The target is a DUF5615 domain-containing protein from Lewinellaceae.

Target sequence: MKFLVDTQLPFKLAVALRRMGFEASHTTDYKNGHLLDDEKIREIAIENQQVIITKDADFFNAYILFGAPPKVLYLTFGNISNKALLTYFQDHFEAIYDLFDADSEIIELSRAGYADRTLST

Starting nanobody, numbered sequentially along the chain: EVQLVESGGGLVQAGGSLRLSCAASGSISSLSAMRWYRQAPGKQRELVASINAYGITKYVDSVKGRFTISRDNAENTLYLQMNSLKPEDTAVYYCWDYRLPKGPVEYWGQGTQVTVSS

Predicted complex (target, then binder):
């Protein structure tokens, strides 16, 4: 399972995920990645079978309209330091990974914890 | 602002059929996902059927093979064809619409009563 960290999130998050043993990239790893719009990022994630990690509501909204792929990890922390963000992922990401591996499609991650928002029936 | 008006509900005998309609009016975007929900007395509102912006449909297991969701984009109308109705299908049926012209806005209809007699 592969992950794509959106431009608005720190590159160090992708590095931390790789150090934890997960396959992760950042949008700036792609040619002109800082210029990619949300539609192009979604196209890349679909082609590469990546789960998008983002704080941008546009990816959540696209999930509601179009569904997966791509799967989305949607962050709603608000203001959070990079150190606190990385610590949270170090502590919780394995559980989040297991949810995506068990066919969850969208997970919201907030200060209150994580919640599966998948449109399943 | 989008307004949703359901119609087509009523009283029907078990084994019968109904077709629900949901007409959307007001400011219309080209991209939407639409759903039917239902709520029986004393129960939580539950998803019945959905159609995404690509036209891909999903159904709750209890209605698969009996209900068909469809959409007429030219008329901006959502349908639910309900066949082989059971008393368990008795509920208020709600239309739901999600559109993105300027951010995430969900809209709910007022609901239409479906009563299935044994």
């Amino acid at each position: 399972m592969k992950f794509l960290v959106d431009t608005q999130l720190p590159f160090k998050l992708a590095v931390a995920l790789r150090r934890m043993g997960f396959e992760a990239s950042h949008t700036t790893d792609y040619k002109n990645g800082h210029l990619l719009d949300d539609e192009k990022i979604r196209e890349i994630a679909i082609e590469n079978q990546q789960v998008i990690i983002t704080k941008d509501a546009d990816f959540f909204n696209a999930y509601i309209l179009f569904g997966a792929p791509p799967k989305v990890l949607y962050l709603t922390f608000g203001n959070i330091s990079n150190k606190a963000l990385l610590t949270y992922f170090q502590d919780h990401f394995e559980a989040i990974y297991d949810l995506f591996d068990a066919d969850s499609e969208i997970i919201e991650l907030s200060r209150a914890g994580y919640a599966d928002r998948t449109l399943s029936t | 602002e989008v307004q949703l008006v359901e119609s087509g509900g009523g009283l029907v005998q078990a084994g019968g059929s109904l077709r629900l309609s949901c007409a959307a009016s007001g400011s219309i975007s080209s991209l939407s996902a639409m759903r039917w929900y239902r709520q029986a007395p004393g129960k939580q509102r539950e998803l019945v059927a959905s159609i995404n912006a690509y036209g891909i449909t999903k159904y709750v297991d209890s209605v698969k093979g009996r209900f068909t969701i469809s959409r007429d984009n030219a008329e901006n109308t959502l349908y639910l064809q309900m066949n082989s109705l059971k008393p368990e299908d008795t509920a208020v049926y709600y239309c739901w619409d999600y559109r993105l012209p300027k951010g995430p806005v969900e809209y709910w209809g007022q609901g239409t009563q479906v009563t299935v007699s044994s």

All structures and changes in binding described here came from computation, not measurement.

## Design 1: Y54K

Y54, in the binder's CDR2, had no assignable contacts because the starting nanobody could not be placed reliably on the target. Y54K was predicted to boost binding and became the incumbent, the best design so far. K54 lay against target F66, perhaps because its flexible hydrocarbon stem fitted beside the ring better than tyrosine did.

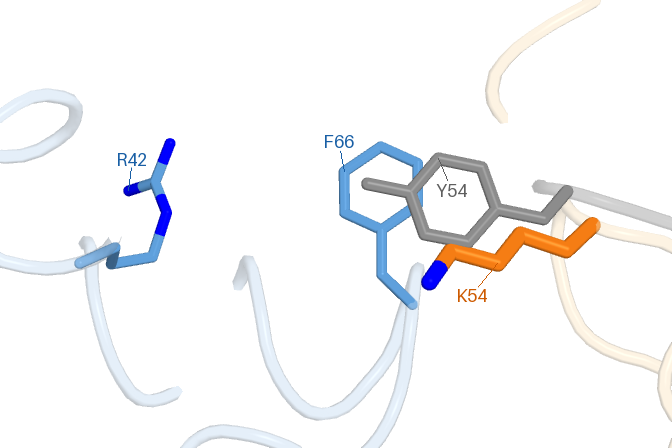
Y54K near target R42 and F66, with the old side chain gray, the new one orange and target residues blue. Dashes in these pictures mark polar contacts in a single prediction; the discussion ignores those that don't recur across predictions.

## Design 2: N52S+K54R+L100F

In CDR2, N52 grazed target I64 through G67 and K54 rested on F66, while L100 in CDR3 contacted target N61 and L65. The combination was predicted to be very harmful and was discarded. No reliable pose emerged, and no single mutation could be blamed.

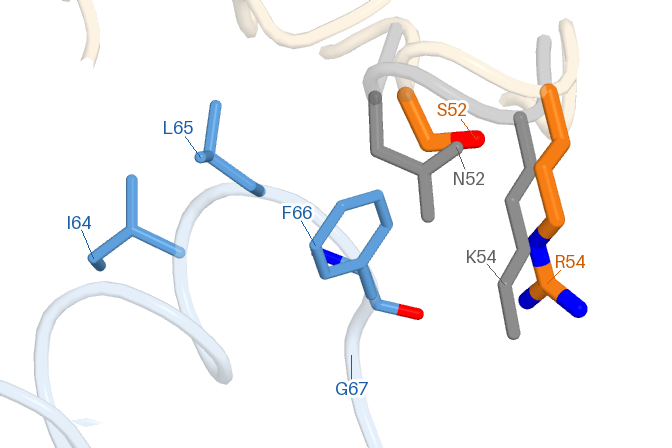
K54R and N52S overlaid on the incumbent's pose, near target I64 through G67.

## Design 3: P104I

P104, in CDR3, sat against target N61. Isoleucine was predicted to diminish binding sharply, so proline stayed. The variant lacked a dependable pose. Proline restricts the backbone, and its ring may have held the loop in a shape suited to this helical surface.

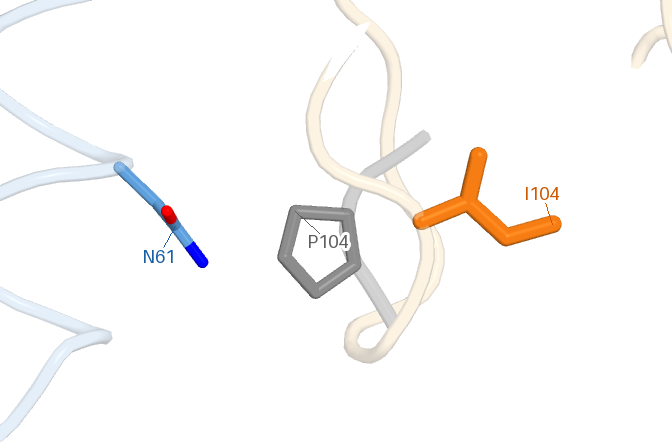
P104I beside target N61.

## Design 4: N52L+K54R+L100V

Binder N52 lightly touched target I64 through G67, K54 contacted F66, and L100 met N61 and L65. These mutations were together predicted to be helpful, giving a new incumbent. R54 and V100 kept their predecessors' partners, and L52 added a faint contact with target L119. Binder K58 reached target S120 and binder K64 hydrogen-bonded to the backbone of T121, while binder R35 lost its packing against L119. The gain may have reflected this shift along the target's tail, but belonged to the group as a whole.

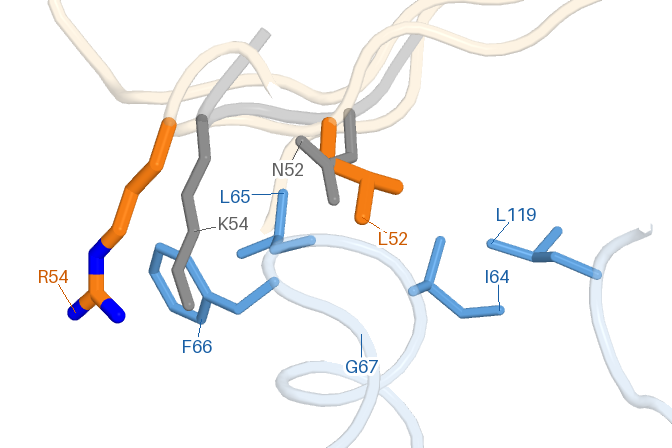
N52L and K54R near target I64 through G67 and L119.

## Design 5: V100S

Binder V100 lay against target N61 and L65. A large drop in binding was predicted for serine, which was rejected. The complex could no longer be modelled with confidence, probably because a small polar group made a poor partner for the hydrophobic L65.

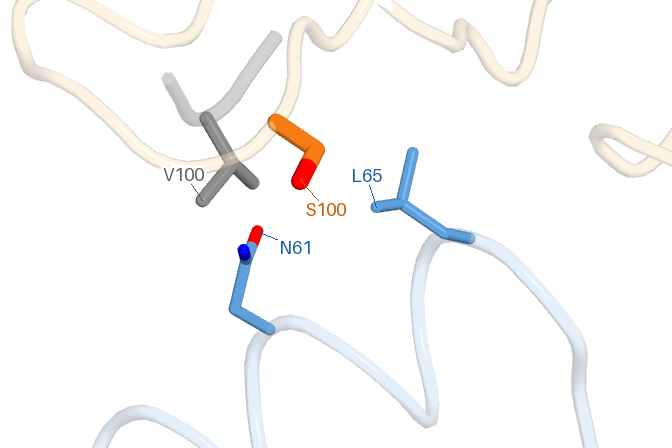
V100S beside target N61 and L65.

## Design 6: L52T

Binder L52 only skimmed target I64 through G67 and L119. Threonine was predicted to boost binding and was carried forward. T52 both pressed against F66 and hydrogen-bonded to its backbone, a dual role plausibly suited to a side chain bearing a methyl and a hydroxyl. Binder R54 gained a hydrogen bond to the backbone of target P69, although the K58 and K64 contacts with the target's tail disappeared.

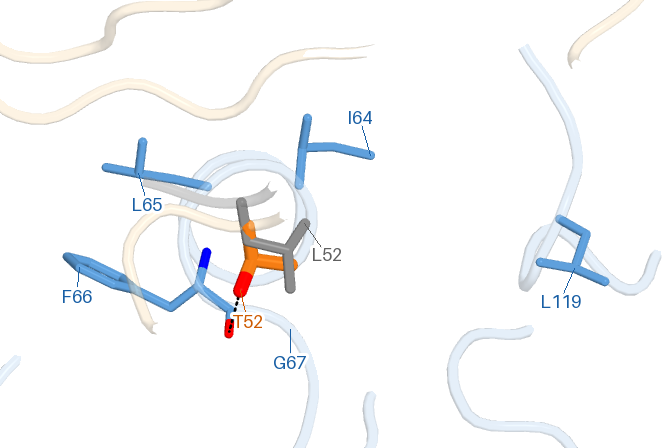
L52T near target I64 through G67 and L119.

## Design 7: A53V+R54I+Y98F

Binder A53 contacted target L65 and F66, sharing a backbone hydrogen bond with L65. R54 touched F66 and bonded to the P69 backbone, and Y98, in CDR3, bonded to target N61 and touched I64. The set was predicted to be strongly harmful and was dropped. V53 kept alanine's contacts, but I54 merely brushed F66, and F98 lay against N61, I64 and L65 without a hydrogen bond. T52 also lost its bond to F66. Nonpolar contact apparently could not replace these polar links.

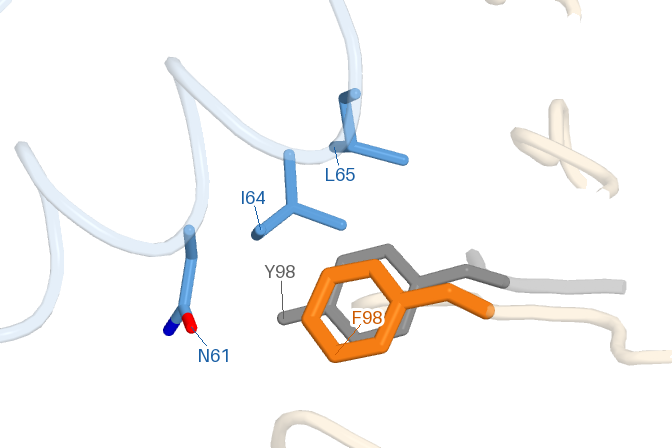
Y98F beside target N61, I64 and L65.

## Design 8: S32G+R35L+Y98P

In CDR1, S32 grazed target L65 and R35 grazed I64, S120 and T121. Binder Y98 bonded to N61 and touched I64. The mutations were predicted to diminish binding greatly, and none was kept. No credible pose was found. Losing the tyrosine ring and hydroxyl was one possible cause, inseparable from the CDR1 changes.

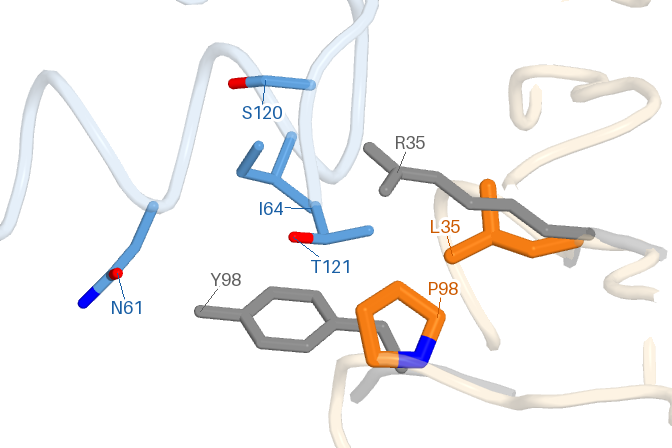
Y98P and R35L overlaid on the incumbent's pose, near target N61, I64, S120 and T121.

## Design 9: T52S

Binder T52 rested on target F66 and bonded to its backbone. Serine was predicted to be very harmful, leaving the incumbent unchanged. The variant could not be placed reliably. Since serine retains the hydroxyl, threonine's methyl probably mattered, either for packing or for orienting the hydrogen bond.

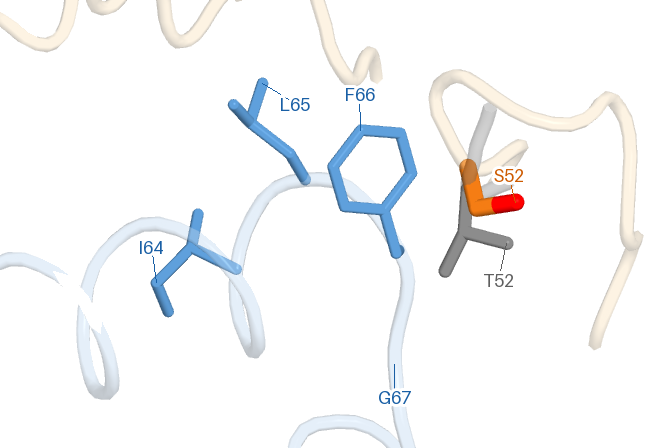
T52S near target I64 through G67.

## Design 10: L31F+R54W+W96Y

L31 in CDR1 and R54 both contacted target F66, with R54 also bonding to the P69 backbone. W96 in CDR3 brushed target I64. Predicted binding fell steeply, and the set was discarded. The pose became uncertain. Two added aromatic side chains may have crowded F66, though no mutation was isolated.

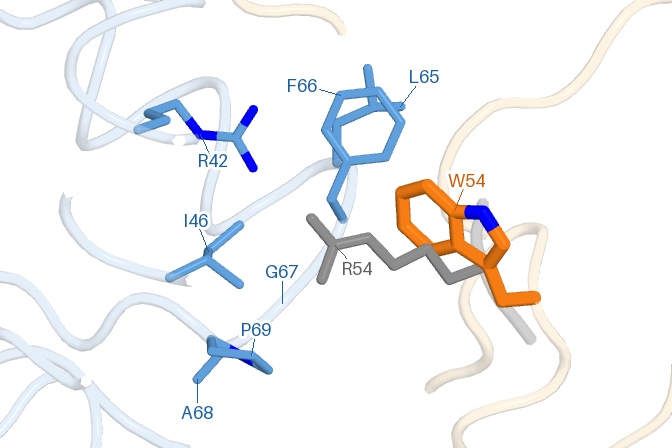
R54W overlaid on the incumbent's pose, near target R42, I46 and L65 through P69.

## Design 11: S32N

Binder S32 made only slight contact with target L65. Asparagine was predicted to diminish binding substantially and was not retained. N32 still grazed L65, but binder T52 lost its hydrogen bond to F66, suggesting an indirect effect on the neighboring CDR2.

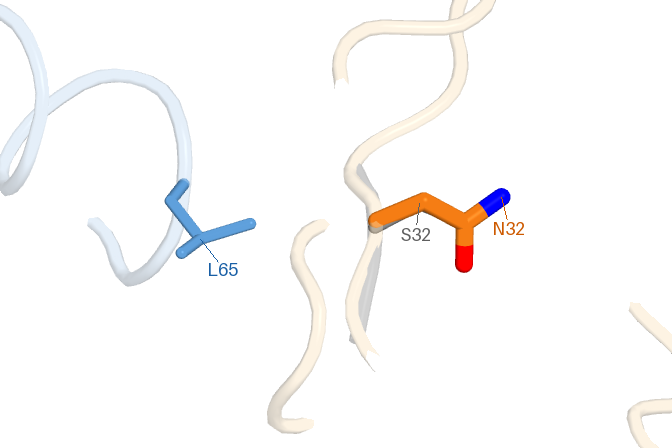
S32N beside target L65.

## Design 12: R54A

Binder R54 lay along target F66 and bonded to the backbone of P69. Trimming it to alanine was predicted to be highly harmful, so arginine remained. No trustworthy pose resulted. Alanine has neither the long stem nor the hydrogen-bonding tip, and either loss could have contributed.

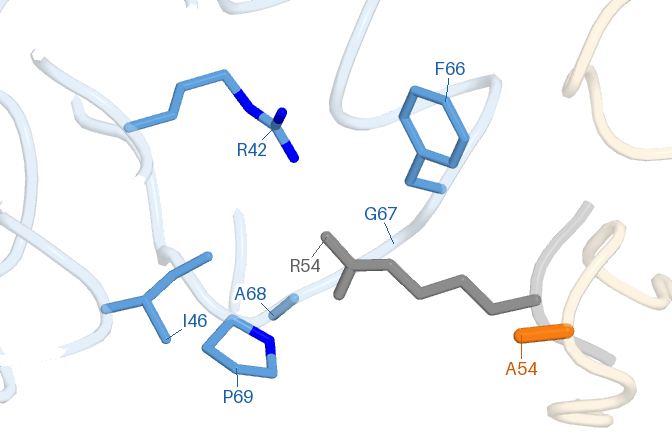
R54A overlaid on the incumbent's pose, near target R42, I46 and F66 through P69.

## Design 13: S30D

S30, in CDR1, had no persistent contact with the target. Aspartate was predicted to be harmless but brought no clear gain, and the incumbent stood. D30 likewise stayed clear of the target, which probably explained why the added charge was tolerated.

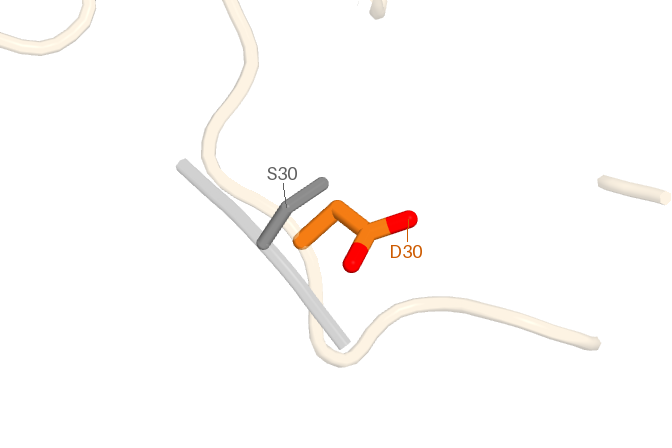
S30D, with no target residue close enough to be drawn.

## Design 14: P101G

P101, in CDR3, made no consistent target contact. Glycine was predicted to boost binding, and this design became the incumbent. G101 also had no regular partner, but binder Y98 now reached target L65. A freer backbone may have let the loop settle more closely against the helix.

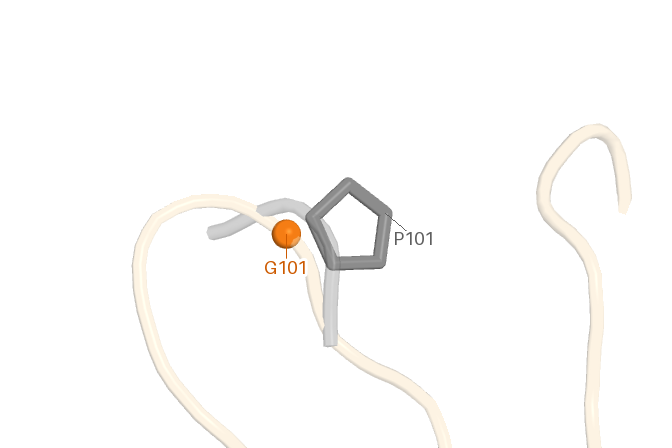
P101G, with no target residue near enough to be shown.

## Design 15: S32L+A33N+R54T

In CDR1, S32 brushed target L65 and A33 sat against it. Binder R54 contacted F66 and, in this incumbent, bonded to the backbones of both G67 and P69. The combination was predicted to be severely harmful and was rejected. Its pose was unresolved. Crowding near L65 and shortened reach at position 54 were both plausible causes.

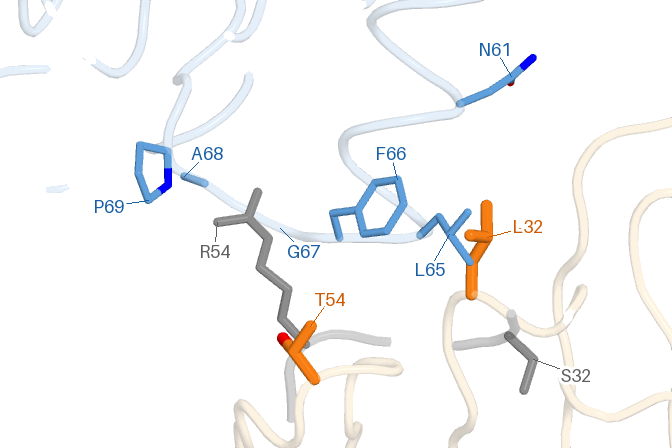
R54T and S32L overlaid on the incumbent's pose, near target N61 and L65 through P69.

## Design 16: I56V

I56, in CDR2, lightly touched target F66 and A68. Valine was predicted to diminish binding, so isoleucine was kept. V56, smaller by a methylene group, made no lasting contact, suggesting that even this peripheral touch had been useful.

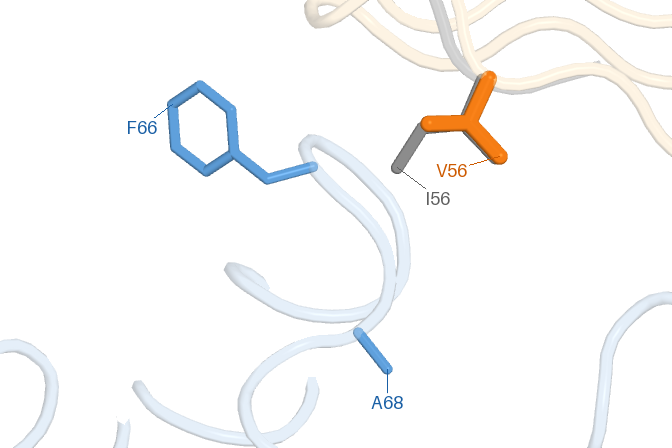
I56V near target F66 and A68.

## Design 17: S32I

Binder S32 skimmed target L65. A large loss of binding was predicted for isoleucine, and serine was retained. The model gave no dependable placement. Together with S32N, this suggested little room for larger side chains, although serine's faint contact alone did not explain the sensitivity.

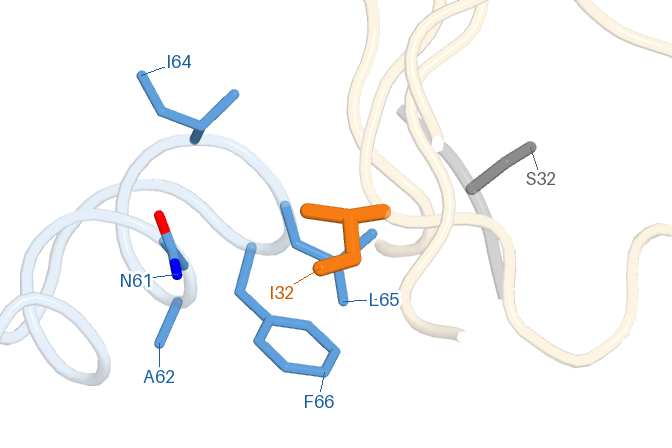
S32I overlaid on the incumbent's pose, near target N61, A62 and I64 through F66.

## Design 18: R35K+R54K+Y98G

Binder R35 rested on target L119, and R54 touched F66 while bonding to the G67 and P69 backbones. Y98 bonded to N61 and lay against I64 and L65. The set was predicted to diminish binding drastically and was not adopted. No reliable pose remained. Because lysine had served at position 54 earlier, removal of the Y98 side chain was a reasonable, unproven suspect.

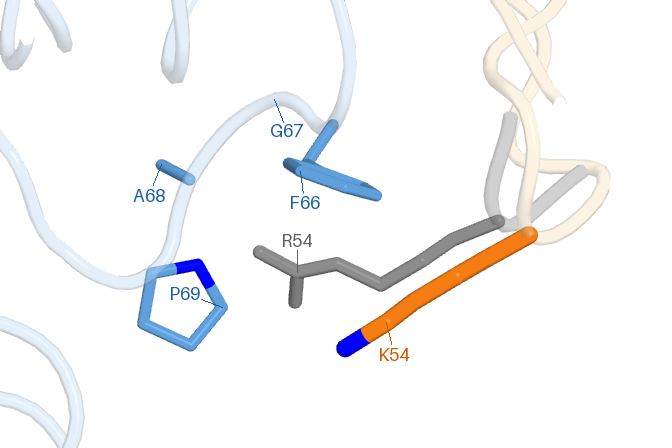
R54K overlaid on the incumbent's pose, near target F66 through P69.

## Design 19: L31F+R35Q+T52E

Binder L31 and T52 both contacted target F66, T52 also bonding to its backbone, while R35 met L119. These mutations were predicted to be very harmful and were discarded. The binder could not be positioned confidently. Glutamate may have been too long and charged for threonine's site, but the other changes could also have contributed.

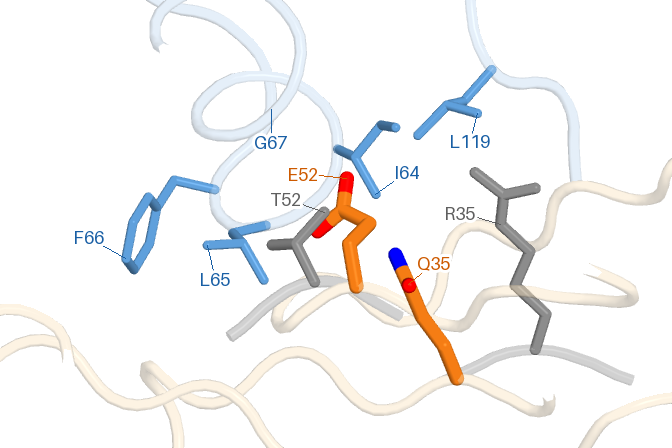
T52E and R35Q near target I64 through G67 and L119.

## Final design

Design 14 was the best overall, carrying N52T+Y54R+L100V+P101G relative to the start. It was predicted to bind far better than the starting nanobody, with moderate confidence in the modelled interface.

Final sequence: EVQLVESGGGLVQAGGSLRLSCAASGSISSLSAMRWYRQAPGKQRELVASITARGITKYVDSVKGRFTISRDNAENTLYLQMNSLKPEDTAVYYCWDYRVGKGPVEYWGQGTQVTVSS

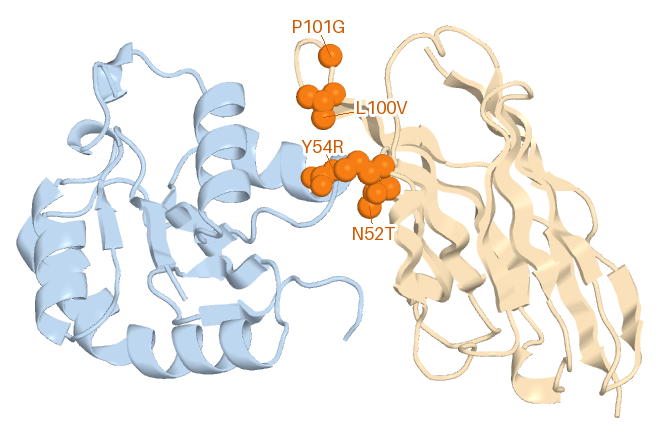
The final complex, with the target pale blue, the binder pale orange and side chains that differ from the start as orange spheres.

The predictions favored a binder that enclosed the target's hydrophobic helical residues L65 and F66 and hydrogen-bonded to the backbone there and in the following loop. Binder L31, T52, A53 and R54 surrounded F66, while A33, A53, Y98 and V100 covered L65. Y98 and P104 engaged target N61. At the margin, binder R35, framework L47 and K58 contacted target L119, and K58 also touched S120 and formed a salt bridge with E105, although these contacts were not tested individually.

Single mutations supported threonine at binder position 52, a long basic side chain at 54, a hydrophobic one such as valine at 100, serine at 32, isoleucine at 56, flexible glycine at 101 and rigid proline at 104. Tyrosine appeared suited to 98, though every replacement came with other mutations, and position 30 tolerated a charge. The predictions argued against enlarging S32, shortening T52, R54 or I56, putting a small polar residue at 100, or trading the interface's hydrogen bonds for nonpolar contact alone.